Biochemist: Which surface does this minibinder cover? The target is a DUF1722 domain-containing protein from Enterococcus.

Target sequence: MNDDNRRLQEFQKSWAQNKYWVMGRSQQAYNAIRQLAKNNQWSDEKQVHYATILASLEEVSPTSKTTRVVAEHIWGYFKKRATPEEKQMFQQLVEDENRIIQEMPRFLKSLQLAYPDAYLAKMRWFDE

The 81-residue starting binder: SEEEERLLAELEKIGKAKAVIKKKFAKEYAKVIRANQDNDDNLEEFLKALKGLLKIEAEKLRPYNKKEDKAEKKLEKARSQ

Here is the predicted structure of the unmutated complex.
Amino acid sequence: MNDDNRRLQEFQKSWAQNKYWVMGRSQQAYNAIRQLAKNNQWSDEKQVHYATILASLEEVSPTSKTTRVVAEHIWGYFKKRATPEEKQMFQQLVEDENRIIQEMPRFLKSLQLAYPDAYLAKMRWFDE
Amino acid sequence: SEEEERLLAELEKIGKAKAVIKKKFAKEYAKVIRANQDNDDNLEEFLKALKGLLKIEAEKLRPYNKKEDKAEKKLEKARSQ
């Protein structure tokens, strides 16, 4: 296998796991990584850029706005299966700037445990 | 061997110096990211700022990378004896 193709595949696996974690900290960083990924071609320069953005985001805390964006995306996996009580909890948290950052991830993780989804199981966003 | 122990100590010292530089630059990258955290406009200026910091960091790391490469080659040689 070509080393560049192997590194592209490793990037794609990593990005799939990290995309919501990145989105939850910065839309600009999310968009920047999407730009890097656009041509399905990978390079050492792109890898350094990607790794640097990920490392830097460990120094960046989520905001209520970035958490809401991620929560809406993840909620889509659960909303048809959620009970009326769970739907009500999502609505309460999604609009509560004081509670969303801490409580929404815990709530959505509880939904993932109750309604397991193989794709979401791999997401760094749930690992905290 | 004494040579192996010396080289491992040198590599540890180089690694610590590089970590200090990387940590300082991680804070600079985070400042750029936080400045635009809740919006998504002007992606080109955002990417330019990050690329600029990447270039400066690479320049500061370069002498340590060279020392590290030399020490690693010496360590491989010492271990093959």

Structural biologist: It covers a mostly helical face, roughly target R25 to Q35 and E45 to K65, using two helices and the loop between them. All structures and outcomes here are computed, and none is confirmed by experiment.

Biochemist: Each round tests a substitution against the best design so far, the reference. Does binder D41A raise affinity, lower it or leave it alone?

Structural biologist: It lowers predicted affinity. The backbone of loop residue D41 hydrogen-bonds to target Q28. Alanine has the same backbone, yet the variant cannot be placed reliably, so aspartate may help shape the loop.

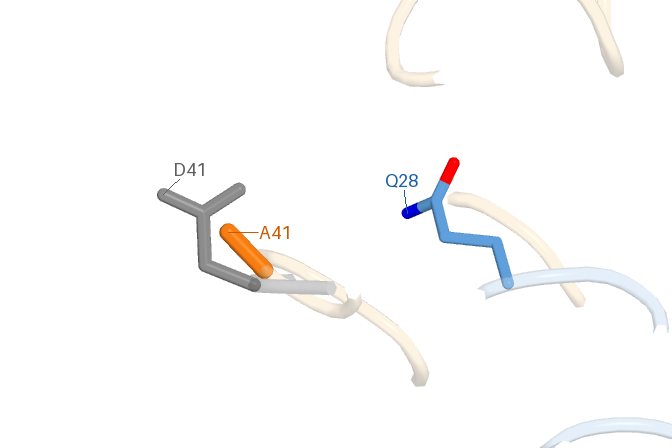
D41A beside target Q28, with the old side chain gray, the new one orange and the target blue. Each close-up shows one of several predicted models, with close polar atoms joined by dashes; some don't hold up in repeat predictions, and the text doesn't count them.

Biochemist: Is E57Q a worse binder than the reference?

Structural biologist: No, it is predicted to be far better, and becomes the reference. On helix 2, glutamate has no stable partner, whereas glutamine hydrogen-bonds to target T52, perhaps because its neutral amide can donate as well as accept. Binder Y29 also gains a hydrogen bond to target H49, and binder A26 settles against target A55 and S56.

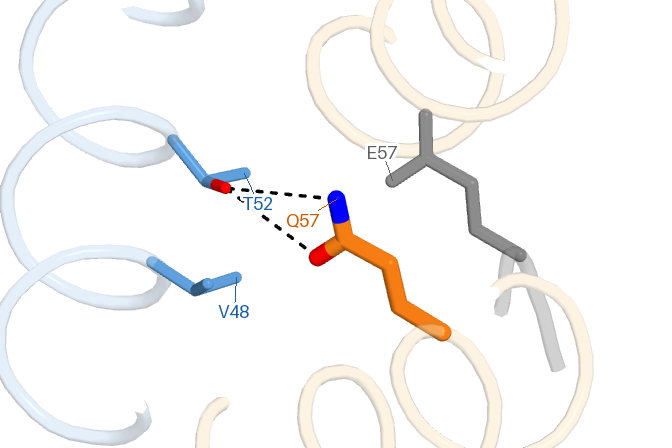
E57Q with target V48 and T52.

Biochemist: Would I33L be a step backward?

Structural biologist: Yes, modelled binding worsens greatly. I33, on helix 1, rests against target L57 and V60. Leucine keeps L57 but trades V60 for A29 and S56, while the contacts just gained by binder A26 and Y29 disappear. Its different branching seems to shift how the helix sits.

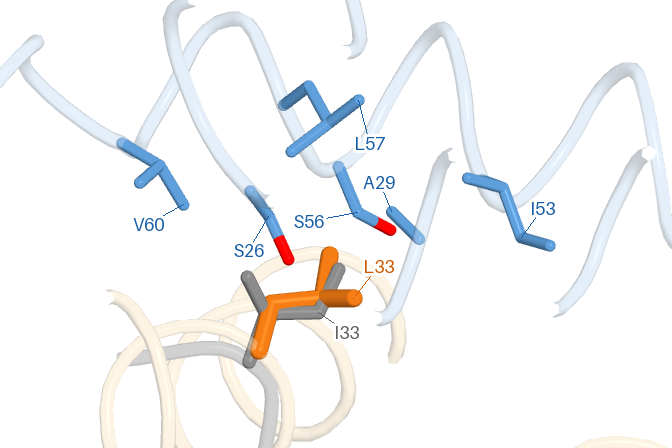
I33L among target A29, S56, L57 and V60.

Biochemist: Would D41N hurt how the binder sticks?

Structural biologist: Yes, it is predicted to hurt. In this reference D41 only grazes target Q28. Asparagine makes a backbone hydrogen bond there, but binder Y29 and L50 lose contact with target H49.

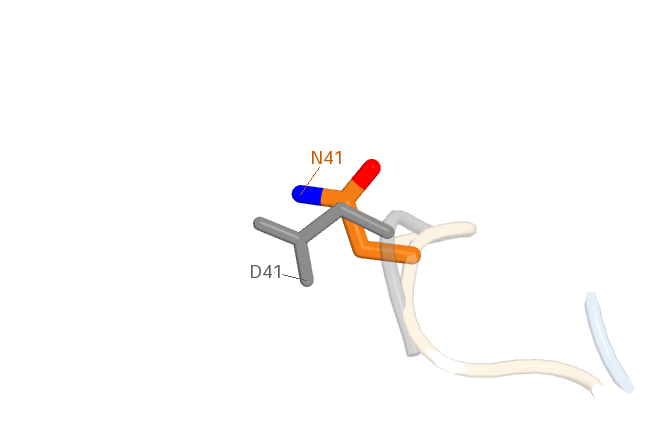
D41N, with no target residue near enough to draw.

Biochemist: Is Q37E predicted to bind more strongly?

Structural biologist: No, much more weakly. Loop residue Q37 hydrogen-bonds to the backbone of target R25 and S61 and lies against V60 and T63. Glutamate yields no dependable binding arrangement, plausibly because it cannot donate a hydrogen bond to a backbone carbonyl.

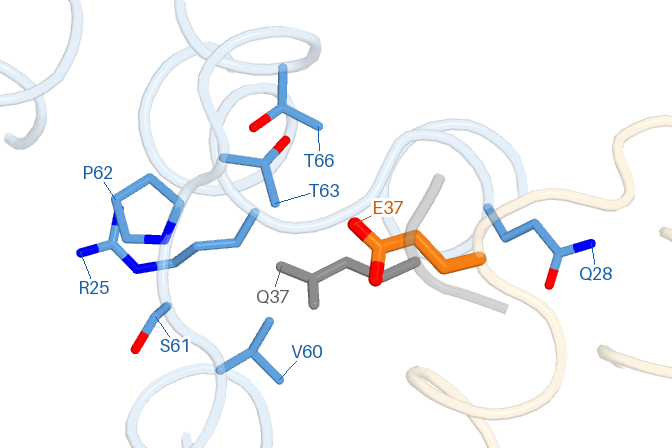
Q37E with target R25, V60, S61 and T63.

Biochemist: Will the target be held less tightly after D38E?

Structural biologist: Yes, less tightly in the prediction. Either acid at this loop position hydrogen-bonds to target T63 and touches K65. Farther away, binder Y29 loses its hydrogen bond to target H49, among other shifts, so the longer side chain may nudge the whole binder.

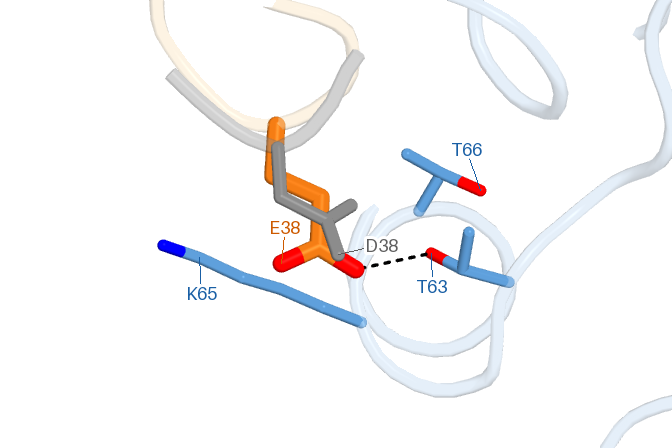
D38E with target T63, K65 and T66.

Biochemist: How would you classify D41T: enhancing, reducing or neutral?

Structural biologist: Affinity-reducing, as modelled. Threonine makes a backbone hydrogen bond to target Q28, while binder L50 leaves target H49. Alanine, asparagine and threonine all remove a negative charge, which may matter here, though the direct contacts do not show why.

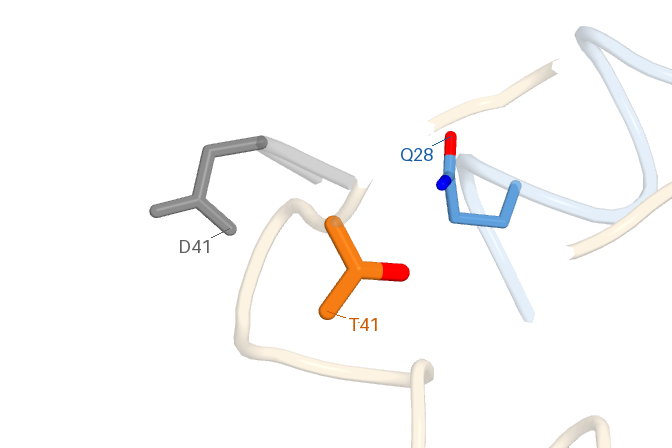
D41T beside target Q28.

Biochemist: Does F46N bind worse than the reference?

Structural biologist: Yes, it is predicted to be far worse. The F46 ring on helix 2 covers target Q28 and A29, and with asparagine no convincing complex emerges. A small polar group probably cannot replace that broad nonpolar surface.

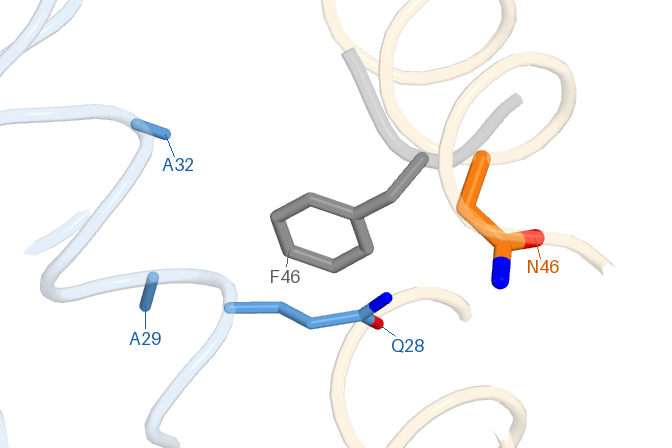
F46N laid onto the earlier design's pose, with target Q28, A29 and A32.

Biochemist: Would A30W set the binder back?

Structural biologist: Yes, computed binding falls sharply. A30, on helix 1, sits against target S56, and the tryptophan variant's placement is uncertain. There is probably too little room for an indole ring.

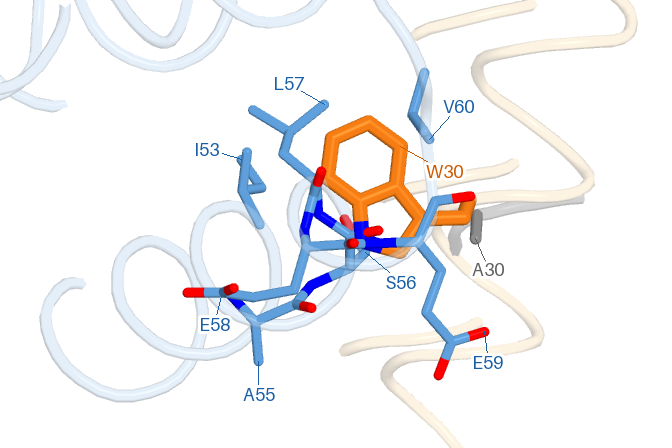
A30W laid onto the earlier design's pose, near target S56, E59 and V60.

Biochemist: Would L43F harm the binder's grip?

Structural biologist: No, it is expected to help, and is carried forward. Leucine, at the start of helix 2, touches target Q28 and N31. Phenylalanine keeps both, reaches A32 and adds a backbone hydrogen bond to Q28, as does binder N39. The ring seems to cover this patch better, although binder L47 loses target A32.

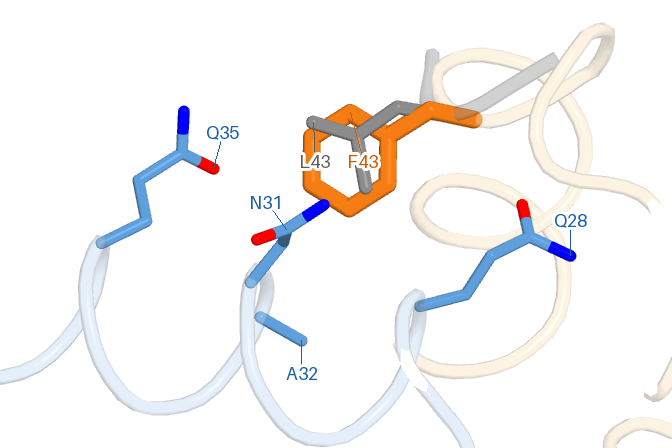
L43F with target Q28, N31, A32 and Q35.

Biochemist: Is stronger binding predicted for K51N?

Structural biologist: Yes, it appears stronger, and this becomes the reference. Lysine at this helix 2 position has no lasting contact, and asparagine only brushes target H49, so the benefit may be indirect. Binder L47 regains target A32, and binder Q57 and L61 now meet target V48.

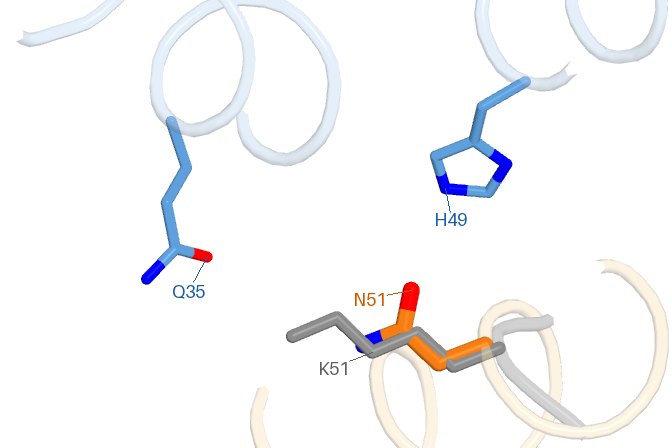
K51N with target Q35 and H49.

Biochemist: Will Y29F loosen the hold on the target?

Structural biologist: Yes, the predicted hold is much looser. On helix 1, Y29 hydrogen-bonds to target H49 and nestles against H49, T52 and I53. Phenylalanine touches S56 instead, and binder L50 and L54 lose contacts around that patch. The hydroxyl may be what positions the ring.

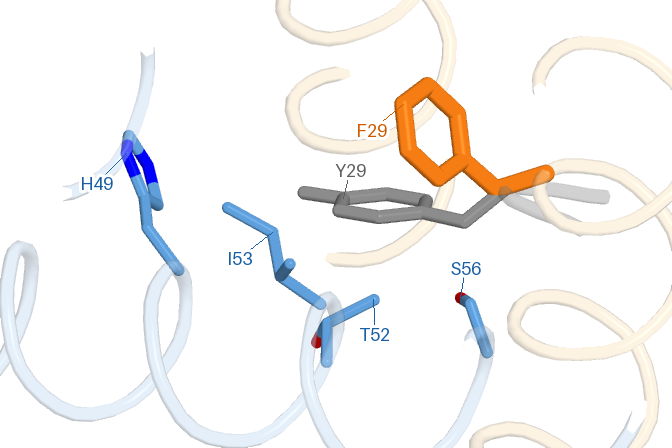
Y29F with target H49, T52, I53 and S56.

Biochemist: Is A30V favorable, unfavorable or neutral?

Structural biologist: Unfavorable for predicted affinity. Valine keeps target S56 and adds E59, but binder A26, R34 and L54 lose their packing against target A55, V60 and V48, respectively. Together with tryptophan's larger penalty, this suggests that bulk here pushes the proteins apart.

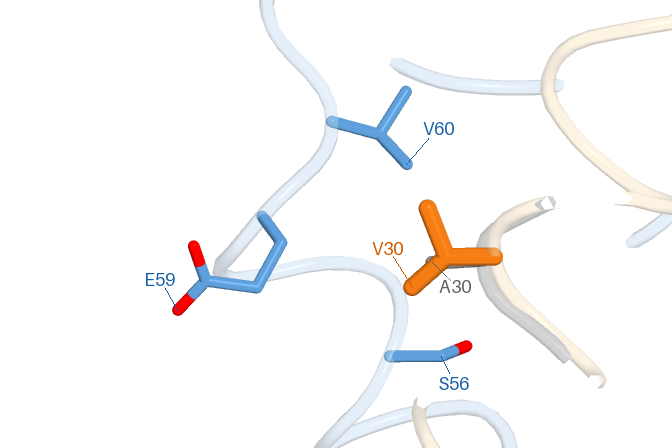
A30V with target S56, E59 and V60.

Biochemist: Is N39D worse at binding than the reference?

Structural biologist: No, it is computed to be about equivalent, and the reference keeps N39. Both residues bond to target Q28 through the loop's backbone, which may explain the tolerance. Binder Q57 and L61 lose target V48 at no evident cost.

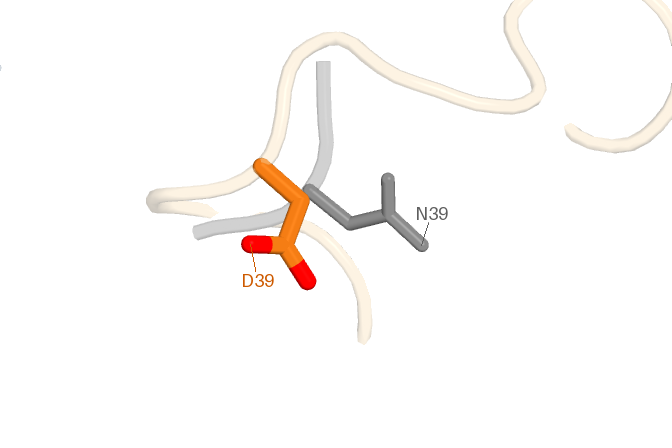
N39D, with no target residue near enough to draw.

Biochemist: Would Y29N be a step back?

Structural biologist: Yes, predicted binding worsens. Asparagine hydrogen-bonds to target S56, giving up tyrosine's contacts with H49, T52 and I53. Both replacements thus lose the H49 bond, but the contacts do not explain why phenylalanine costs more.

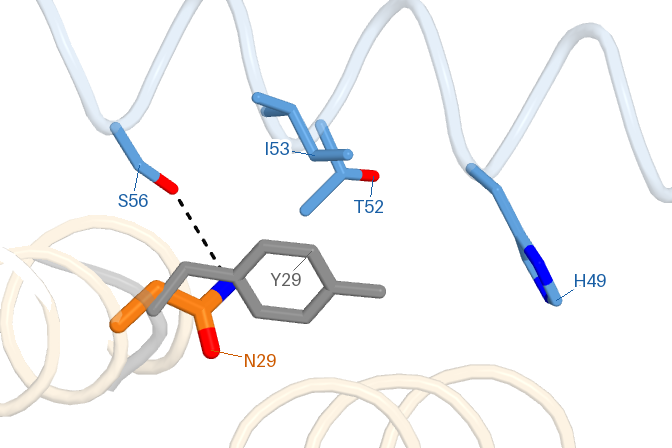
Y29N with target H49, T52, I53 and S56.

Biochemist: Would N36R hurt binding?

Structural biologist: Yes, it is predicted to hurt badly. N36, at the end of helix 1, only skims target Q28, yet the arginine variant has no well-defined position on the target. So light a contact explains little, though a long, charged side chain might crowd the adjoining loop.

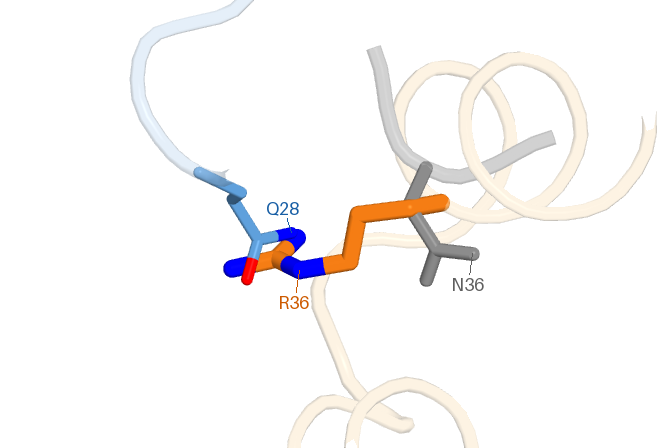
N36R laid onto the earlier design's pose, beside target Q28.

Biochemist: Is Q37I expected to strengthen binding?

Structural biologist: No, binding looks far weaker in the prediction. Isoleucine loses the hydrogen bonds to the backbone of target R25 and S61, leaving only glancing contact. Given the glutamate result too, this site seems to need glutamine's amide.

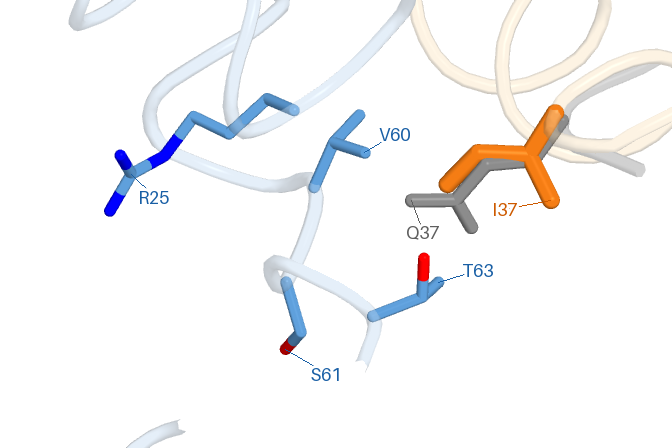
Q37I with target R25, V60, S61 and T63.

Biochemist: Which design ranks best overall?

Structural biologist: The one carrying E57Q, L43F and K51N. Its predicted binding is far better than the start's, and its interface is modelled with confidence.

Final sequence: SEEEERLLAELEKIGKAKAVIKKKFAKEYAKVIRANQDNDDNFEEFLKALNGLLKIQAEKLRPYNKKEDKAEKKLEKARSQ

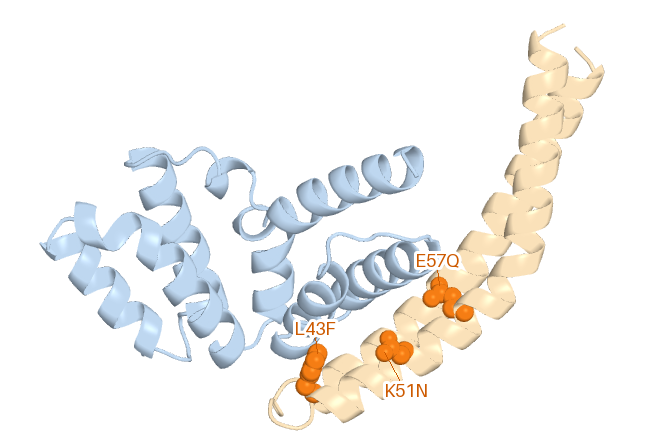
The whole final complex, with the target pale blue, the binder pale orange and side chains that differ from the start as orange spheres.

Biochemist: What does this target want from a binder?

Structural biologist: The predictions favor close nonpolar packing held in place by neutral hydrogen-bonding groups. On binder helix 1, that means tyrosine at 29 for target H49, a small alanine at 30 and isoleucine at 33 for target L57 and V60. In the loop, they favor glutamine at 37 to bond with the target backbone, and aspartate at 38 and 41, while 39 accepts asparagine or aspartate. On helix 2, they favor phenylalanines at 43 and 46 over target Q28 to A32, asparagine rather than lysine at 51, and glutamine at 57 for target T52. Binder L50 and L54 also pack around target H49, though neither is varied here.

The predictions argue against extra bulk at binder position 30, arginine at 36, glutamate at 37 or 57, and loss of the ring at 46. Even swaps as conservative as Y29F and I33L carry a large predicted cost.